Interviewer: The target is a PepSY domain-containing protein from Gammaproteobacteria: RRLMLSGQIRPLSELILLHPERLNGHLLDVELEEEDGRLVYEIEVLGKDGVVREFYLDASSGAVIKEEIED

The starting binder is a nanobody, numbered sequentially rather than by an antibody scheme: QVKLEESGGGLVQAGGSLRLSCAASGRTDSILIVGWFRQTPGKERELVAAILIDTGKSHYADSVKGRFTISRDNAKSTVYLQMNSLKPEDTAVYYCAAKGLENLNWYWGPGTQVTVSS

Folding the sequences together gives this model.
Amino acid sequence: RRLMLSGQIRPLSELILLHPERLNGHLLDVELEEEDGRLVYEIEVLGKDGVVREFYLDASSGAVIKEEIED
Amino acid sequence: QVKLEESGGGLVQAGGSLRLSCAASGRTDSILIVGWFRQTPGKERELVAAILIDTGKSHYADSVKGRFTISRDNAKSTVYLQMNSLKPEDTAVYYCAAKGLENLNWYWGPGTQVTVSS
Repeated sequence: RRLMLSGQIRPLSELILLHPERLNGHLLDVELEEEDGRLVYEIEVLGKDGVVREFYLDASSGAVIKEEIED
Repeated sequence: QVKLEESGGGLVQAGGSLRLSCAASGRTDSILIVGWFRQTPGKERELVAAILIDTGKSHYADSVKGRFTISRDNAKSTVYLQMNSLKPEDTAVYYCAAKGLENLNWYWGPGTQVTVSS
């Protein structure tokens, strides 16, 4: 059963608001992808430590699904 | 470059109220989020509240929900923290901080002391 859910995907700014102690660094890339049947923000940041990290956030809830160091 | 200047700190009795102000100047057009953090000696800074500048949507630490309110006045480039029902454990240096769209690191103000006496 499908609903028109344009309000179910939160703007990136709201997701950043929810995680004030994560996502720190220069923003390199943002993509919205489908993963395991849900929409996921993939957010790549360059930290002050020089490490590039990729965060996967549920686009509706804002929950952090995973965090990876990217090569 | 943005400059942040906190004011409104001071000494207040438990149960009292204070309103902190964070005035932003300089390149304020790049600010996405303004937050208030606090720090006691020997501990890391902790988030108190944050607000999206363009929409006013807000986020609060559990320890202050229902007592503190963050708000903004974009015409004055100022963010406020209204602190009600203050407790001695709210005693800390309060820092205003800003986060931009491309640079997601926090830029910090110099801080203002809040002391709540019992």

Where do they meet?

Designer: The binder's Leu32 and Ile33 in CDR1, with Leu52, Lys57 and His59 in CDR2, cover a target helix bearing Ser13, Glu14, Ile16 and Leu17. CDR3 follows the target's next loop and strand, from Pro20 to Leu27. All structures and binding changes here are predictions, not measurements.

Interviewer: The first round is Ser58Asp in the binder. Worth it?

Designer: Not for binding; no change is expected. Either side chain at this CDR2 position only grazes the target's Leu17, so there seems little to gain. The starting design remains the running best.

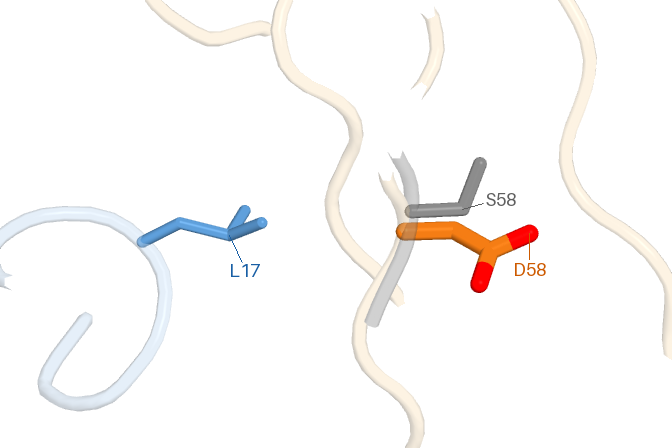
Ser58Asp beside the target's Leu17, with the old side chain gray, the new one orange and target residues blue. Throughout, dashed lines are the polar contacts of just the one model drawn; only those that persist from model to model count as bonds in the text.

Interviewer: Does Leu52Ser disrupt association with the target?

Designer: Yes, the prediction is weaker association. Leucine rests against the target's Ser13, Glu14 and Leu17, whereas serine just hydrogen-bonds to Ser13. The binder's Asp54 and Thr55 gain hydrogen bonds to the helix, but its Lys57 loses a salt bridge to Glu14. The new polar contacts apparently cannot repay those losses.

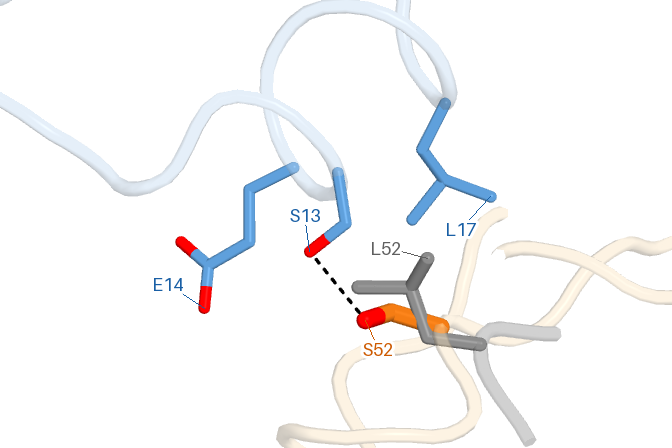
Leu52Ser with the target's Ser13, Glu14 and Leu17.

Interviewer: Is Ser58Arg a gain or a loss?

Designer: A predicted loss. Arginine, like serine, scarcely reaches the target's Leu17, so the contacts don't explain why it fares worse than aspartate.

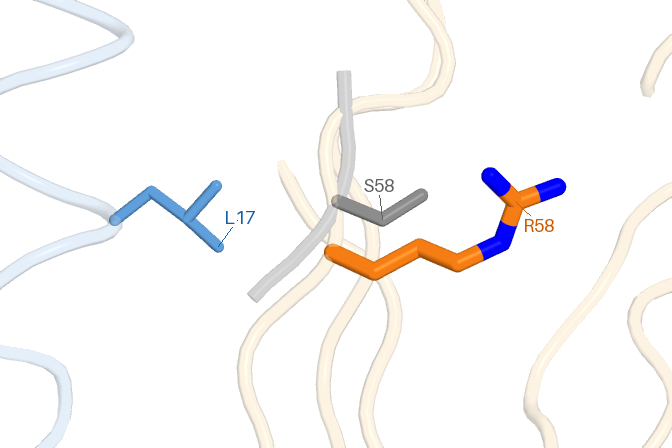
Ser58Arg beside the target's Leu17.

Interviewer: Rate Leu52Val/Ser58Thr: helps, hurts or neutral?

Designer: It hurts predicted binding badly, and the binder can no longer be placed reliably. Valine is hydrophobic but shorter than leucine, and may not span the target helix, though I can't separate its effect from threonine's.

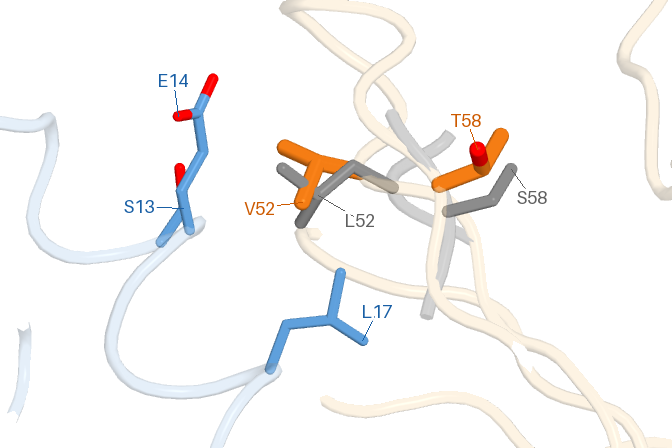
Leu52Val/Ser58Thr with the target's Ser13, Glu14 and Leu17.

Interviewer: What would you expect from Ala50Ile?

Designer: Expect much weaker binding. This CDR2 alanine just brushes the target's Leu17, and isoleucine yields no dependable complex. Perhaps there is no room for a branched side chain; light contact need not mean empty space.

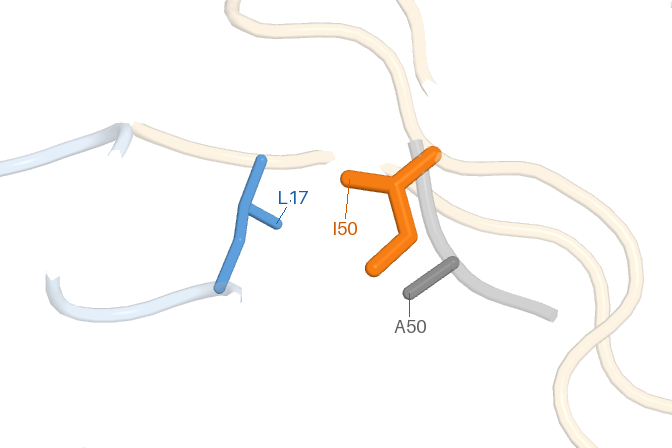
Ala50Ile beside the target's Leu17.

Interviewer: Is Asn105Gln worth making?

Designer: Probably not; binding is predicted to fall. Both amides hydrogen-bond to the target's Gly25 backbone and lie against Gly25 and Lys48. However, the binder's Glu102 loses its backbone hydrogen bond with the target's Leu27, suggesting that the longer side chain nudges CDR3 out of alignment.

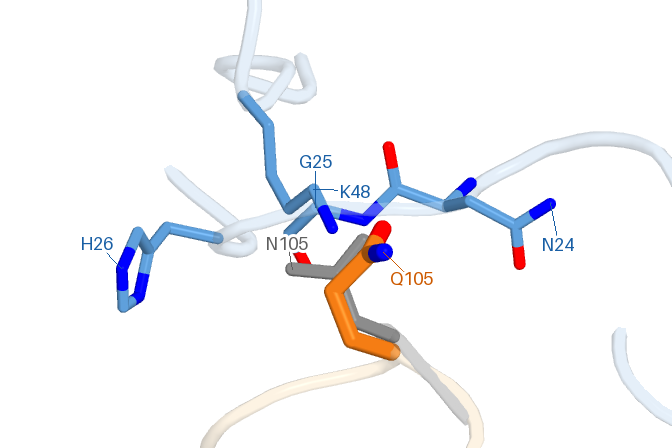
Asn105Gln with the target's Asn24, Gly25, His26 and Lys48.

Interviewer: Does Glu102Trp disrupt association?

Designer: No, modelled association is about the same. Tryptophan keeps the backbone bond with the target's Leu27 and adds packing against that residue, to no evident benefit. It isn't carried forward.

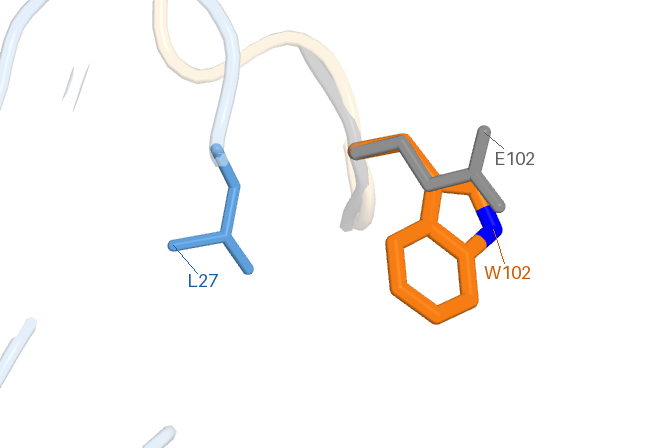
Glu102Trp beside the target's Leu27.

Interviewer: In your view, is Leu104Ser a gain or a loss?

Designer: A large computed loss. This CDR3 leucine nestles among the target's Ile16, Leu23 and Leu27 while its backbone bonds to Gly25. Serine gives no trustworthy placement, probably because it is too small and polar to cover that hydrophobic patch.

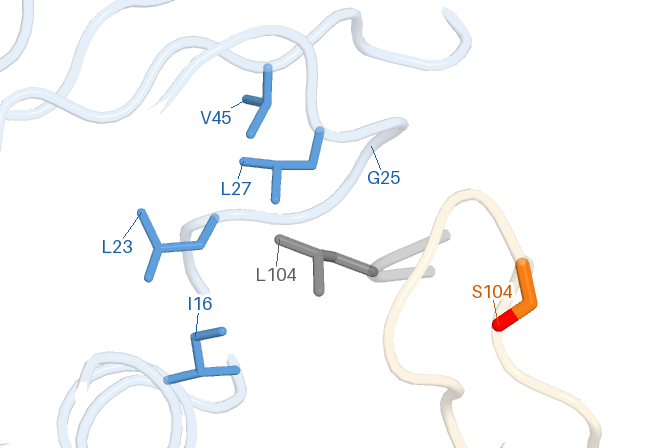
Leu104Ser laid onto the earlier design's pose, with the target's Ile16, Leu23, Gly25, Leu27 and Val45.

Interviewer: How do you rate Ile51Met/Lys99Thr?

Designer: It hurts severely in the prediction. The binder's Ile51 hardly meets the target's Leu17, while Lys99 in CDR3 hydrogen-bonds to the target's Asn24. The new contacts are uncertain. Threonine may fall short of Asn24, or methionine may disturb CDR2.

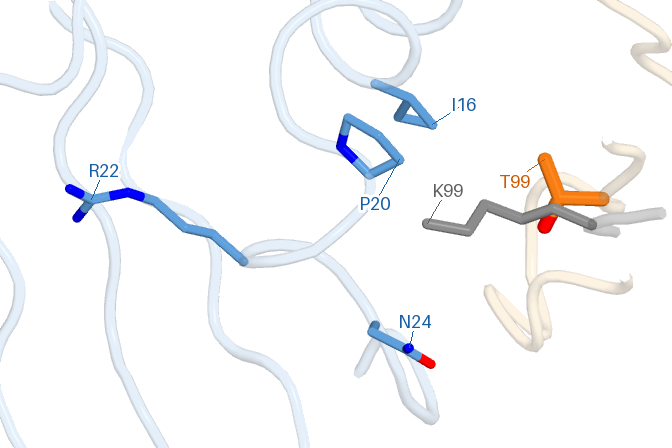
Lys99Thr with the target's Ile16, Pro20, Arg22 and Asn24.

Interviewer: What should we expect with Leu52Glu/Glu102Asp?

Designer: Far weaker binding is expected, and no clear arrangement emerges. Glutamate at 52 would replace hydrophobic packing with a negative charge near the target's Glu14. Repulsion is plausible, but aspartate could also unsettle the backbone pairing with the target's Leu27.

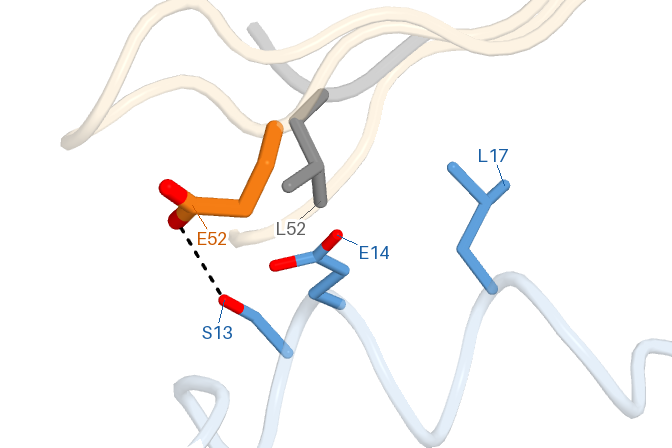
Leu52Glu with the target's Ser13, Glu14 and Leu17.

Interviewer: Consider Lys57Thr/Trp106Met. Worth it?

Designer: Probably not; binding is predicted to fall sharply. Lys57 sits near the target's like-charged Arg10 but forms the salt bridge with Glu14. Trp106 in CDR3 lies against the target's Pro20 and hydrogen-bonds to its backbone. The variant's position is unresolved, but threonine lacks the charge and methionine the ring and its donor, so either could matter.

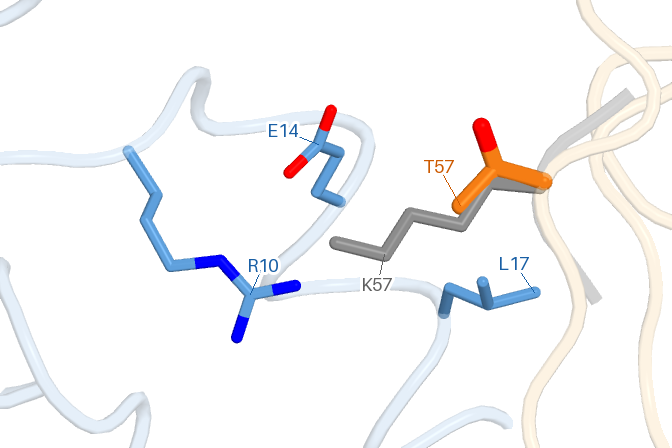
Lys57Thr with the target's Arg10, Glu14 and Leu17.

Interviewer: Does Leu32Val/Leu52Asp disrupt association?

Designer: Yes, computed association weakens. Leu32 normally contacts the target's Ser13 and Ile16, so both substitutions trim side chains that cover the helix, and aspartate adds an acid near Glu14. Without a reliable complex, that explanation is tentative. The running best is still the starting design.

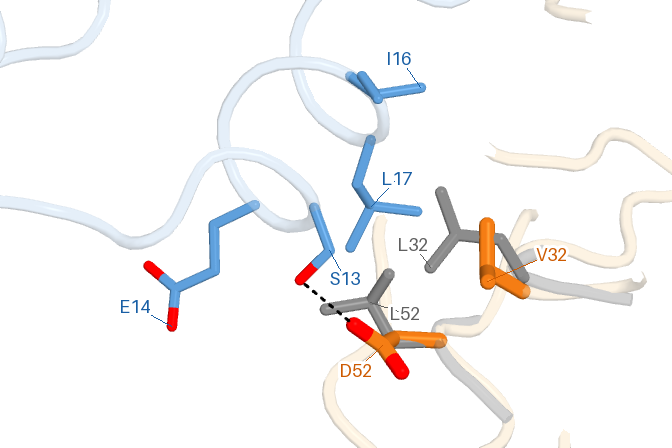
Leu32Val/Leu52Asp with the target's Ser13, Glu14, Ile16 and Leu17.

Interviewer: Would you call Ile33Leu/Glu102Ile a gain or a loss?

Designer: A predicted gain, and the pair becomes the running best. Leu33 touches the target's Ile16 and Leu17 more lightly than isoleucine does, while Ile102 keeps the backbone bond with Leu27. Those contacts don't explain the improvement, and neither substitution can take the credit alone.

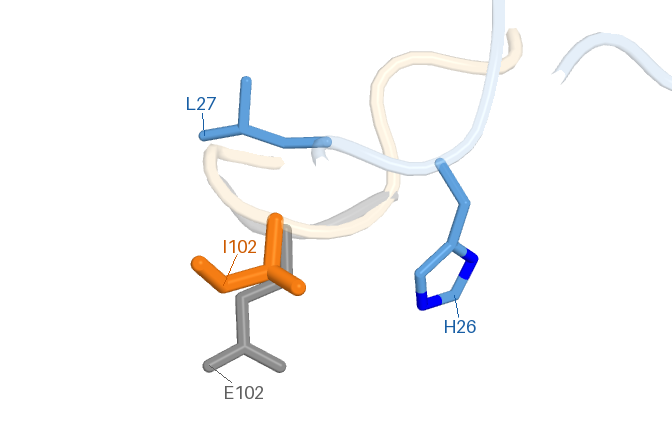
Glu102Ile with the target's His26 and Leu27.

Interviewer: On that background, does Trp106Ile help, hurt or do neither?

Designer: It hurts modelled binding. Isoleucine meets the target's Asn24, giving up tryptophan's packing and hydrogen bond at Pro20. The binder's Leu33 and Phe37 pick up Pro20, but its His59 loses that contact, and hydrogen bonds from its Leu47 and Ile102 to the target's Glu21 and Leu27 disappear. The interface seems to shift into a poorer fit.

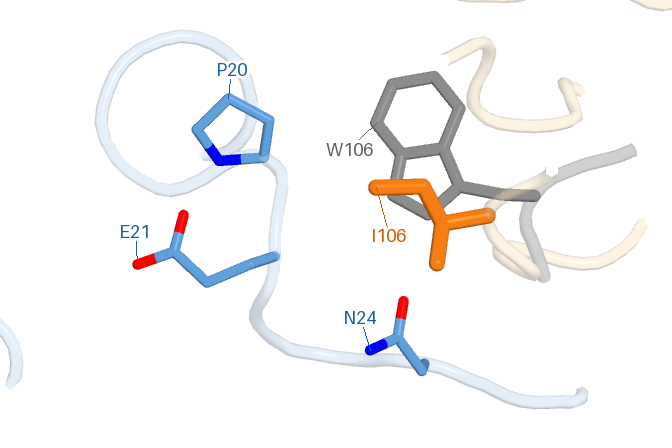
Trp106Ile with the target's Pro20, Glu21 and Asn24.

Interviewer: What would you expect if the round were Leu52Asn/Leu104Thr?

Designer: Expect a steep drop in binding. In the running best, Leu52 covers the target helix and Leu104 contacts the target's Ile16 and Leu27. No credible docking remains with the polar replacements, which fits the results for serine at each position.

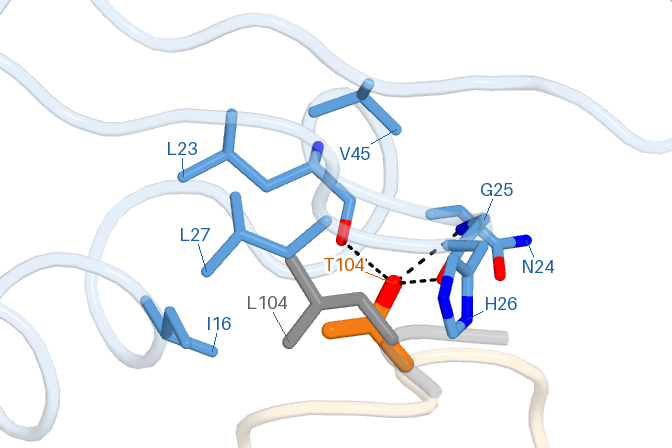
Leu104Thr with target residues including Ile16, Leu23, Gly25 and Leu27.

Interviewer: Is Leu101Arg worth making?

Designer: Probably, yes. A gain in binding is predicted, and it joins the running best. This CDR3 leucine skims the target's Leu12, Ile16 and Leu27; arginine skims only Leu27. Nearby, the binder's Lys99 gains a hydrogen bond to the target's Arg22 backbone, and Ile102 settles against His26 and Leu27. The binder's Leu47 bond to Glu21 and His59 contact with Pro20 are lost. The benefit may be indirect, through better seating of CDR3.

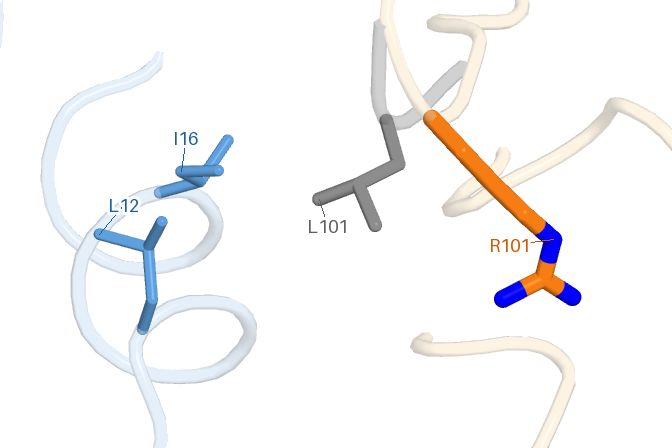
Leu101Arg with the target's Leu12 and Ile16.

Interviewer: Does Trp106His disrupt association?

Designer: Yes, association is predicted to suffer. Histidine keeps the hydrogen bond to the target's Pro20 backbone but loses the packing. The binder's Phe37 and Ala50 now meet Pro20, and its His59 meets Leu18, apparently without compensating. Taken with isoleucine's result, this suggests tryptophan's broad ring matters.

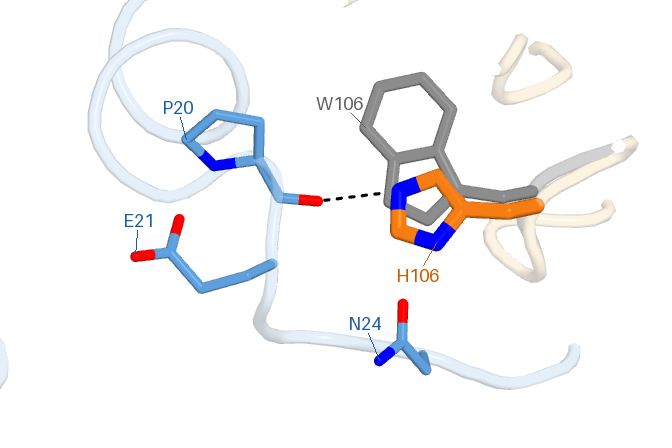
Trp106His with the target's Pro20, Glu21 and Asn24.

Interviewer: Which design is best overall?

Designer: The one carrying Ile33Leu/Leu101Arg/Glu102Ile. It is predicted to bind far better than the start, with moderate confidence in its interface: QVKLEESGGGLVQAGGSLRLSCAASGRTDSILLVGWFRQTPGKERELVAAILIDTGKSHYADSVKGRFTISRDNAKSTVYLQMNSLKPEDTAVYYCAAKGRINLNWYWGPGTQVTVSS

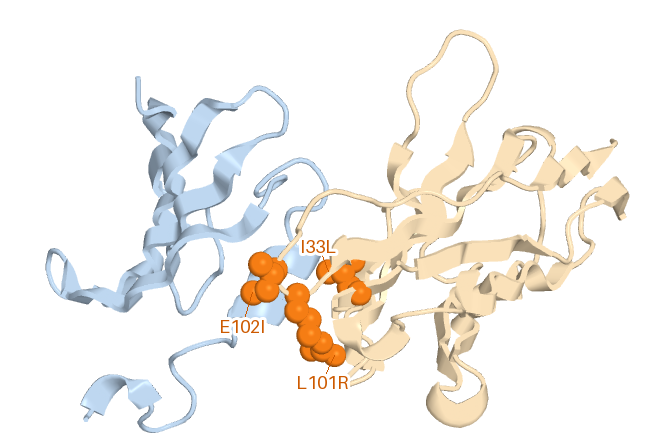
The final complex, with the target pale blue, the binder pale orange and side chains that differ from the start as orange spheres.

Interviewer: What does this target want from a binder?

Designer: The predictions favor hydrophobic cover for its helix from the binder's Leu32, Leu33 and Leu52, with His59 against the target's Leu17 and a positive Lys57 opposite Glu14. Along the loop and strand, they favor the binder's Leu104 in the hydrophobic patch, Trp106 on the target's Pro20, hydrogen bonds from Lys99 and Asn105, and backbone pairing through positions 102 and 104. Arginine suits binder position 101, and isoleucine suits 102 alongside Leu33.

They argue against smaller or polar replacements for Leu52 and Leu104, a smaller side chain at 106, isoleucine at 50, arginine at 58 and a longer amide at 105.